# Designing a minibinder against the mini-circle protein

The starting design is a three-helix minibinder of 63 residues, modelled against the mini-circle protein from Actinomycetota, whose sequence here may be just one domain.

Target: MSDARFAWMASEREVSLHYLNAMRDAVVRVSEGLSEERQREPGVESGTNLLGLVRHLTWVEQHWFQRVFLGEEPGTTDSMVVPAGQSRDEIVAAYRKACARSDDIVRAASDLGVLAARANPGEQVRVPLRVIVTHLIEETARHAGHADILRERLDGVTAL

Starting binder: SPFFFGSEEAIRLLAEKLSKDPIARRYFYKVFRRFFDRAIDDGDDDASSFFFRFFVELRRLSS

Modelled complex:
């Protein structure tokens, strides 16, 4: 690795986190226009609330890394509903804080083969950390893709 | 170069996940392509080789 921008390619852990962070950044970029978007959005049945999607992904980060992998109880609930008075900056900051904690958890593990403290609810198997990170890459990419399509329909902007 | 892409297991797991999730796959490739193009533009042969091999493996497992 000859460039610091690509130093992450030296390990499975850092490659995985790099891809996950790329998807996390895409989600945040897509949401940048909608907390201040025209007042036609609240209450729509179409699920056009991009900030709610960031809140959902915050819960997903906490659920998989904190609750499932570490066995903690972060005390959060999954909701797409944006609380009254909560700004975009607050929602994004909470997401980035959860993501930073997730990265700390991944970097503190001895390797990506370490089994989660718990099985995911409804499942029978404690999965290795590698499975959790890969699932987060997939889910974050899916939601970034949904958000990108939704944003394009609203005003023609894409997250790239 | 000592090219630690992550384990082959990790690449296969990601490819399996993406093969079952077309929206995730499309968006991941969109971002991945940007990384590849950046590595090419920067003249970083190690990075561009990494992205090319990763792309080939993902295509193989997705076909």
């Amino acid at each position: 690795m000859s460039d610091a921008r690509f130093a992450w390619m030296a390990s499975e852990r850092e490659v995985s986190l790099h891809y996950l962070n790329a998807m996390r950044d895409a989600v945040v970029r897509v949401s940048e226009g909608l907390s201040e978007e025209r007042q036609r959005e609240p209450g729509v049945e179409s699920g056009t609330n991009l900030l709610g999607l960031v809140r959902h992904l915050t819960w997903v980060e906490q659920h998989w890394f904190q609750r499932v992998f570490l066995g903690e109880e972060p005390g959060t609930t999954d909701s797409m509903v944006v609380p009254a008075g909560q700004s975009r900056d607050e929602i994004v900051a909470a997401y980035r804080k959860a993501c930073a904690r997730s990265d700390d958890i991944v970097r503190a593990a001895s390797d990506l083969g370490v089994l989660a403290a718990r099985a995911n609810p409804g499942e029978q198997v404690r999965v290795p950390l590698r499975v959790i990170v890969t699932h987060l890459i997939e889910e974050t990419a899916r939601h970034a893709g949904h958000a990108d399509i939704l944003r394009e329909r609203l005003d023609g902007v894409t997250a790239l | 170069s000592p090219f630690f892409f992550g384990s082959e297991e990790a690449i296969r797991l990601l490819a399996e996940k993406l093969s079952k999730d077309p929206i995730a796959r499309r968006y991941f490739y969109k971002v991945f392509r940007r990384f590849f193009d950046r590595a090419i533009d920067d003249g970083d042969d190690d990075a561009s080789s990494f992205f090319f091999r990763f792309f080939v493996e993902l295509r193989r497992l997705s076909s």

Binder helix 1 lies along target R130, T134, I137 and E138. Helix 2 reaches from target R142 and D148 across to Y19 and M23, and helix 3 rests against target F6, W8 and M9.

None of these binders was made or tested; all structures and binding effects are predictions. Each trial mutates the template, the best binder so far, and is compared with it.

## Trial 1: F4S + A10Y + I11M + F32M

Problem: Binder A10 contacts target E12 and R130, F4 grazes M9 and V15, F32 grazes Y19, and I11 has no lasting contact. What do these four mutations do?

Solution: Predicted affinity increases, and this becomes the template. Y10 spans target E12, S16, T134 and I137, while M32 settles against Y19. S4 and M11 touch little. The tyrosine plausibly fills space that alanine left empty, though no mutation is isolated.

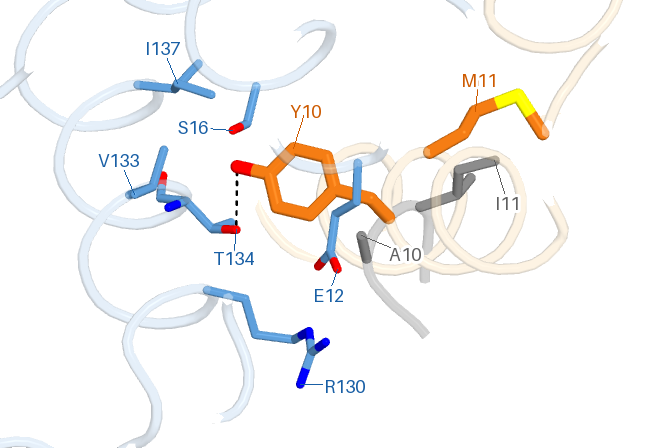
A10Y and I11M with target E12, S16, R130, T134 and I137; old side chains are gray, new ones orange and target residues blue. These views use one predicted model apiece and draw its polar contacts as dashes; only those that persist from model to model count as bonds in the text.

## Trial 2: D41A + F54R

Problem: Neither binder D41 nor F54 holds a contact with the target. Does replacing them matter?

Solution: The variant is a poorer predicted binder and is dropped. A41 remains out of contact and R54 only brushes target Y19, so the contacts do not explain the decline.

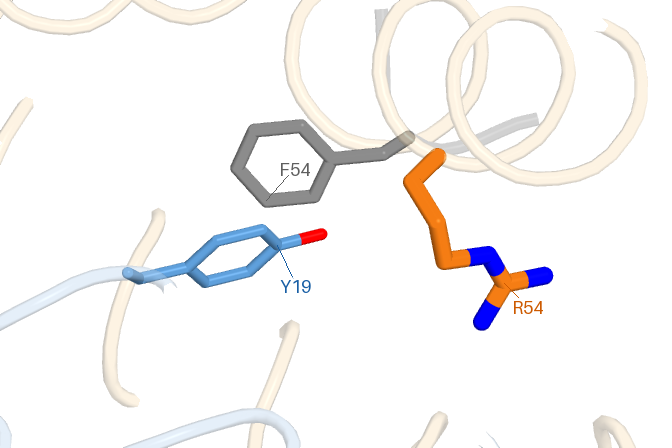
F54R with target Y19.

## Trial 3: L14R + D44N

Problem: Binder L14 sits against target Y19 and I137, and D44 forms a salt bridge with target R5. How do arginine and asparagine fare?

Solution: Predicted affinity decreases sharply, and the template stays. The variant cannot be placed reliably. Arginine brings charge to a hydrophobic contact and asparagine cannot form a salt bridge; either could be responsible.

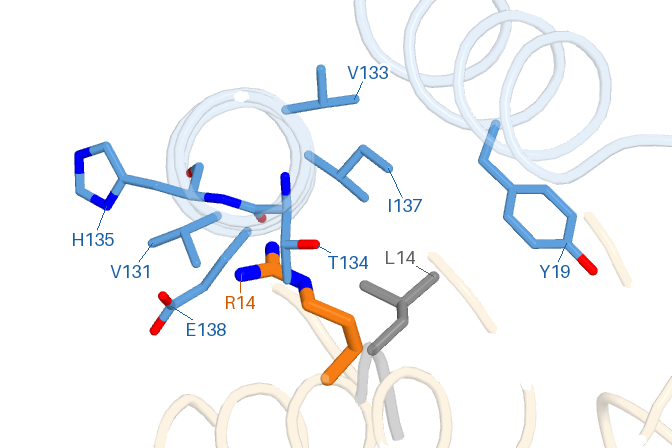
L14R, overlaid on the template's pose, with target Y19, T134, I137 and E138.

## Trial 4: L18G + Y27H

Problem: Binder L18 touches target E138, and Y27 covers A26, A144, G145 and D148. What follows from shrinking both?

Solution: The pair is computed to be strongly unfavorable and is discarded. Its position on the target is uncertain. Glycine may weaken helix 1, and histidine may cover the target's small residues less well.

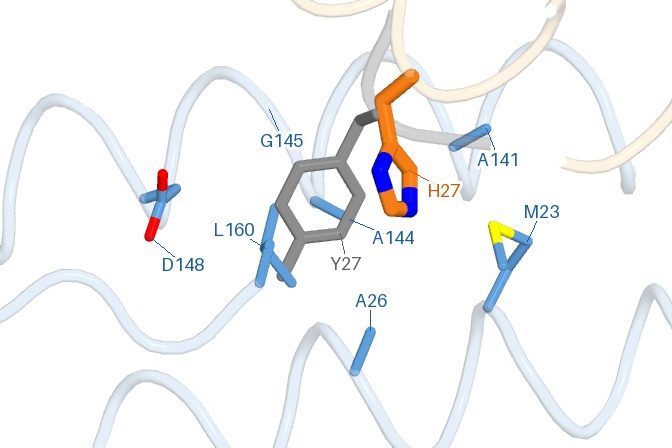
Y27H with target A26, A144, G145 and D148.

## Trial 5: G6D + Y10R + L14F + D46F

Problem: Binder Y10 contacts target E12, S16, T134 and I137, and L14 contacts Y19 and I137. G6 grazes target E12, and D46 touches F6. How does this set compare?

Solution: It comes out far behind in the prediction and is not kept. No dependable pose emerges. Disturbing the neighboring helix 1 contacts at 10 and 14 is a plausible cause, among others.

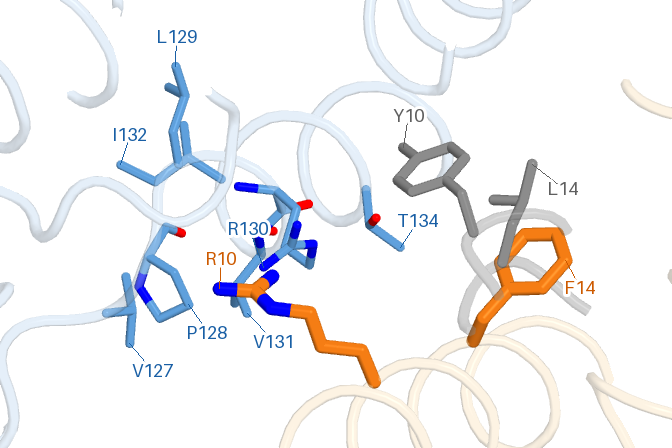
Y10R and L14F, overlaid on the template's pose, with target R130, V131 and T134.

## Trial 6: K17V + S48A

Problem: Binder K17 touches target T134 and H135 and forms a salt bridge with E138. S48 has no regular partner. What happens with valine and alanine?

Solution: The variant outperforms in silico and becomes the template. V17 contacts target T134 and E138, A48 stays clear, and binder Y10 gains a hydrogen bond to target S16. The salt bridge appears dispensable. Compact packing may suit position 17, or alanine may steady helix 3.

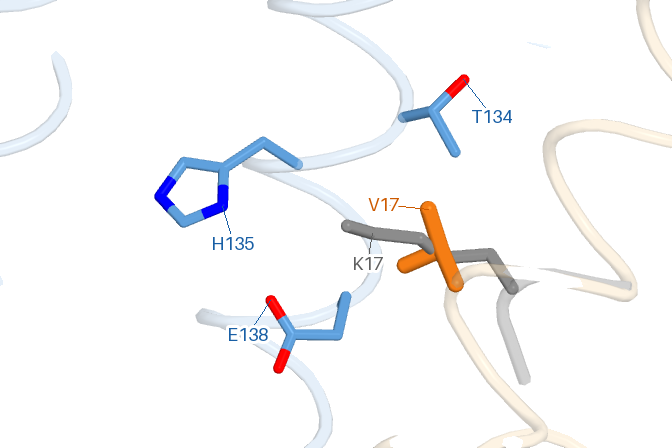
K17V with target T134, H135 and E138.

## Trial 7: D21E + V31L

Problem: Binder D21 pairs with target R142 while lying near the like-charged E138. V31 contacts target M23 and L160. What does an extra carbon on each do?

Solution: The result is a much poorer predicted binder, so the template holds. With no trustworthy pose, crowding at either site is only a guess, but chemically similar swaps can evidently be costly.

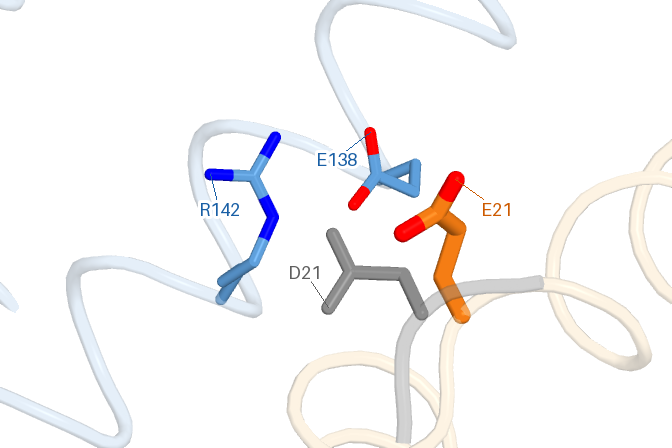
D21E with target E138 and R142.

## Trial 8: K30H

Problem: Binder K30 forms a salt bridge with target D148 and touches L160. How does histidine compare?

Solution: Predicted affinity decreases, and lysine stays. H30 keeps the contact with target L160 but loses the bridge, probably because histidine is shorter and mostly uncharged.

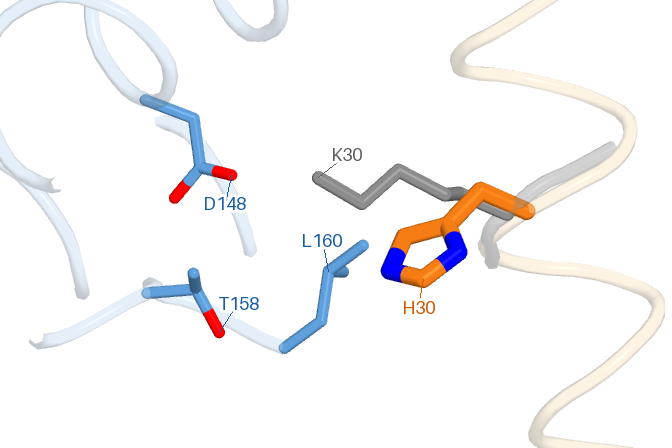
K30H with target D148, T158 and L160.

## Trial 9: D21N

Problem: Binder D21 lies by both target R142 and E138, one attracting it and one repelling it. What does removing its charge do?

Solution: This mutation is computed to be unfavorable and is left behind. N21 still touches target R142, but without the salt bridge. That loss may contribute, although binder L14, I23 and Y27 also shed contacts, so charge may not be the whole explanation.

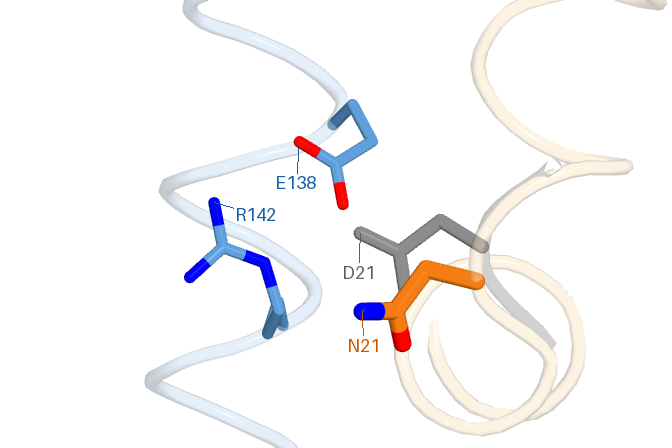
D21N with target E138 and R142.

## Trial 10: L13Y + A47L

Problem: Binder L13 contacts target R130, V131 and T134, while A47 just reaches F6 and M9. What do larger side chains bring?

Solution: The variant comes out ahead in the prediction and is the new template. Y13 lies against target R130 and T134, and L47 engages F6, W8 and M9. Binder Y10 gains a hydrogen bond to target T134, while binder E9 loses its bridge to R130. Fuller hydrophobic contact at 47 may help, but the mutations are not separated.

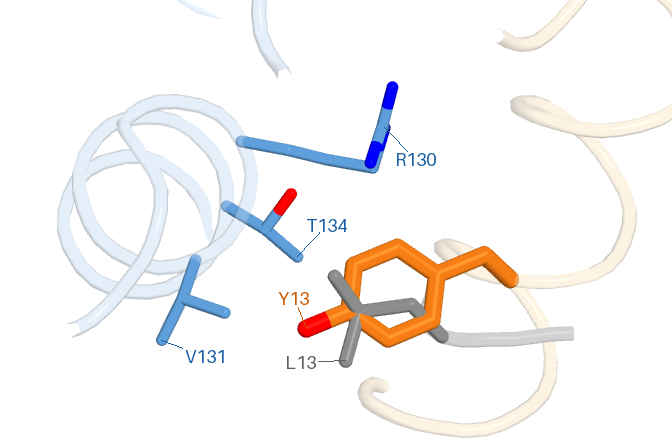
L13Y with target R130, V131 and T134.

## Trial 11: F51Y

Problem: Binder F51 only skims target W8, H18 and Y19. What does adding a hydroxyl do?

Solution: It gives a better predicted binder, which becomes the template. Y51 hydrogen-bonds to target H18 and rests against H18 and Y19, although binder L47 leaves target F6. The hydroxyl likely anchors a previously loose ring.

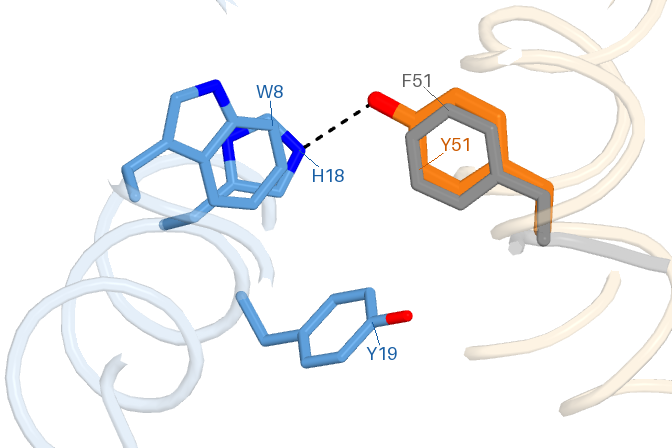
F51Y with target W8, H18 and Y19.

## Trial 12: F5E + F36Y

Problem: Binder F5 touches target E12 and R130, and its backbone hydrogen-bonds to E12. F36 makes no lasting contact. What is the effect of this pair?

Solution: Predicted affinity is essentially unchanged, and the template stays. Neither new residue holds onto the target, suggesting that the contacts of binder F5 contribute little.

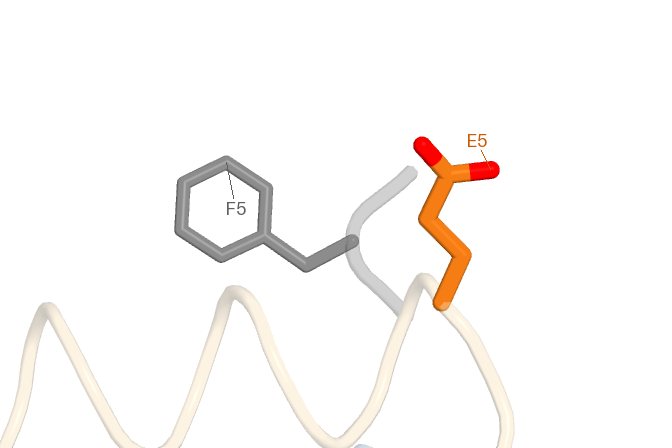
F5E, with the template overlaid on the new pose and no target residue near enough to draw.

## Trial 13: F5E + F50K

Problem: Binder F5 contacts target E12 and R130, and F50 lies against W8, M9 and V15. What if both become charged?

Solution: The variant underperforms in silico and is set aside. E5 again loses contact, and K50 retains only target M9. Since F5E was tolerated in trial 12, the likelier cause is lysine replacing a ring on a hydrophobic patch.

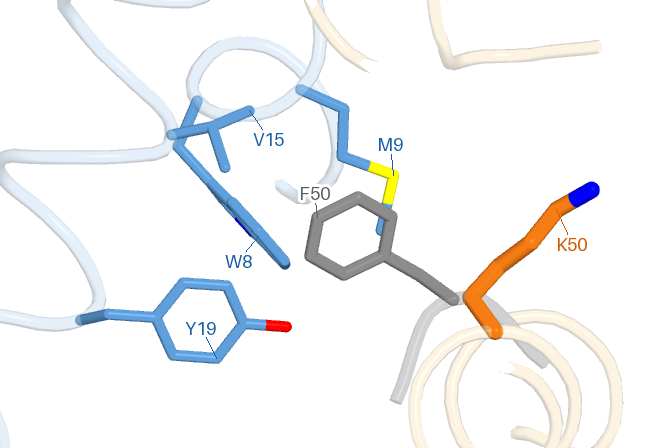
F50K with target W8, M9, V15 and Y19.

## Trial 14: Y13D + L14F + F28L + F50Y

Problem: Binder Y13 contacts target R130 and T134, L14 and F28 share Y19 and I137, and F50 covers W8, M9 and V15. How does changing all four turn out?

Solution: Predicted affinity decreases steeply, and nothing is carried forward. The complex has no reliable arrangement. Reshaping so much packing may spoil the fit; position 14 is again a suspect, though never changed alone.

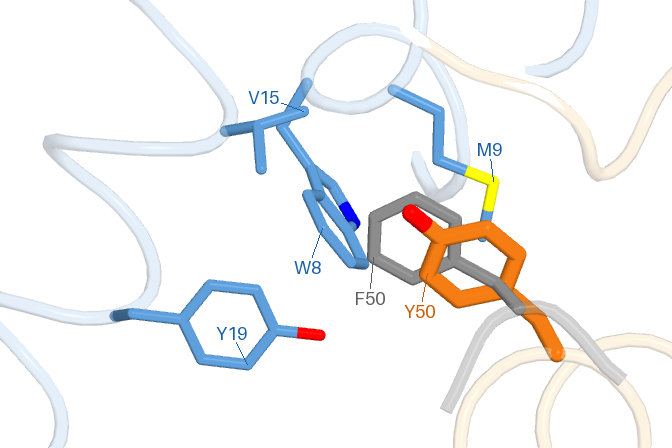
F50Y with target W8, M9, V15 and Y19.

## Trial 15: F5E + D44E + L47P + R60E

Problem: Binder F5 touches target E12 and R130, D44 pairs with R5, L47 contacts W8 and M9, and R60 has no steady partner. What do these mutations yield?

Solution: They are computed to be highly unfavorable, leaving the template in place. E44 keeps the bridge and reaches target F6, but E5, P47 and E60 hold no contacts. Proline is the leading suspect, since it gives up leucine's packing and may distort helix 3.

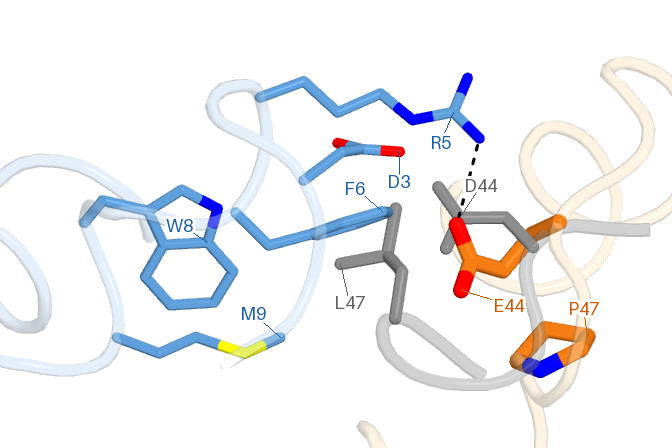
D44E and L47P with target R5, F6, W8 and M9.

## Trial 16: F5M + M11N + D21L + D44E

Problem: Binder F5 touches target E12 and R130, and M11 grazes V15 and Y19. D21 and D44 pair with target R142 and R5, respectively. Where does this combination land?

Solution: It comes out about level in the prediction and is not adopted. M5 preserves the old contacts, N11 hydrogen-bonds to target Y19, and E44 keeps R5 while adding F6. L21 touches target E138 but loses the R142 bridge. Either gains offset that loss, or leucine suits the site better than asparagine.

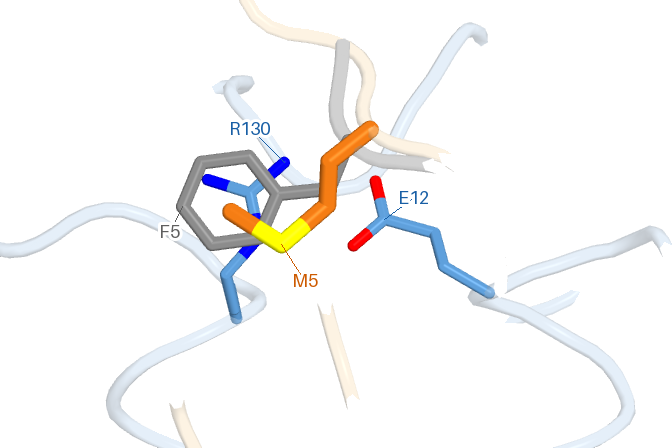
F5M with target E12 and R130.

## Trial 17: R34Q + D44E

Problem: Binder R34 now has no lasting target contact, and D44 pairs with target R5. What do glutamine and glutamate change?

Solution: The variant performs about equally in silico, and the template remains. Q34 brushes target R29, and E44 again bridges to R5 and touches F6. Either acid seems to serve at 44.

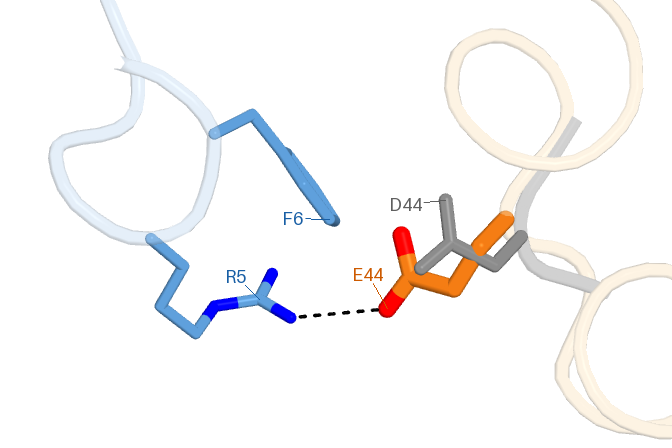
D44E with target R5 and F6.

## The final design

The best design is the template from trial 11, carrying F4S + A10Y + I11M + L13Y + K17V + F32M + A47L + S48A + F51Y. It is a far better predicted binder than the start, with a confidently modelled interface.

Final binder: SPFSFGSEEYMRYLAEVLSKDPIARRYFYKVMRRFFDRAIDDGDDDLASFYFRFFVELRRLSS

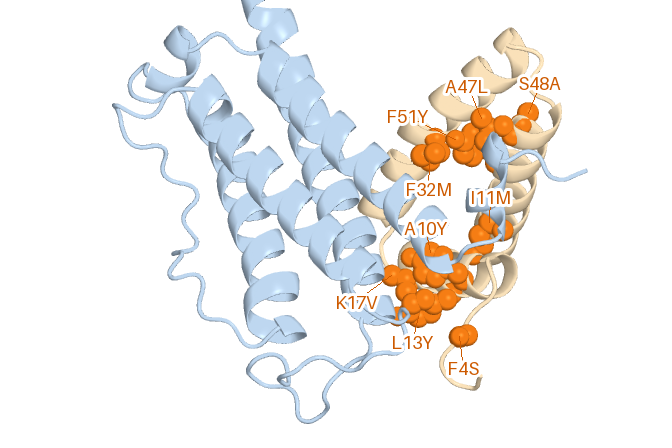
The final complex, with the target pale blue, the binder pale orange and side chains that differ from the start as orange spheres.

## What this target wants

The predictions favor a hydrophobic center, with binder L14, F28, V31 and M32 covering target Y19, M23 and I137. Around it, they favor tyrosines at 10 and 13 and valine at 17 along target R130 to E138, Y27 over A144 and G145, and L47 and F50 on W8 and M9. Most of this evidence comes from combined mutations.

Single mutations support tyrosine at binder 51 for target H18, lysine over histidine at 30 for D148, and aspartate over asparagine at 21 for R142, although leucine at 21 is tolerated in combination. Either acid at binder 44 pairs with target R5, and position 5 is permissive.

The predictions discourage charge at binder 10, 13, 14 or 50, added bulk at 14, glycine or proline within the contacting helices, and assuming that a similar side chain will fit equally well.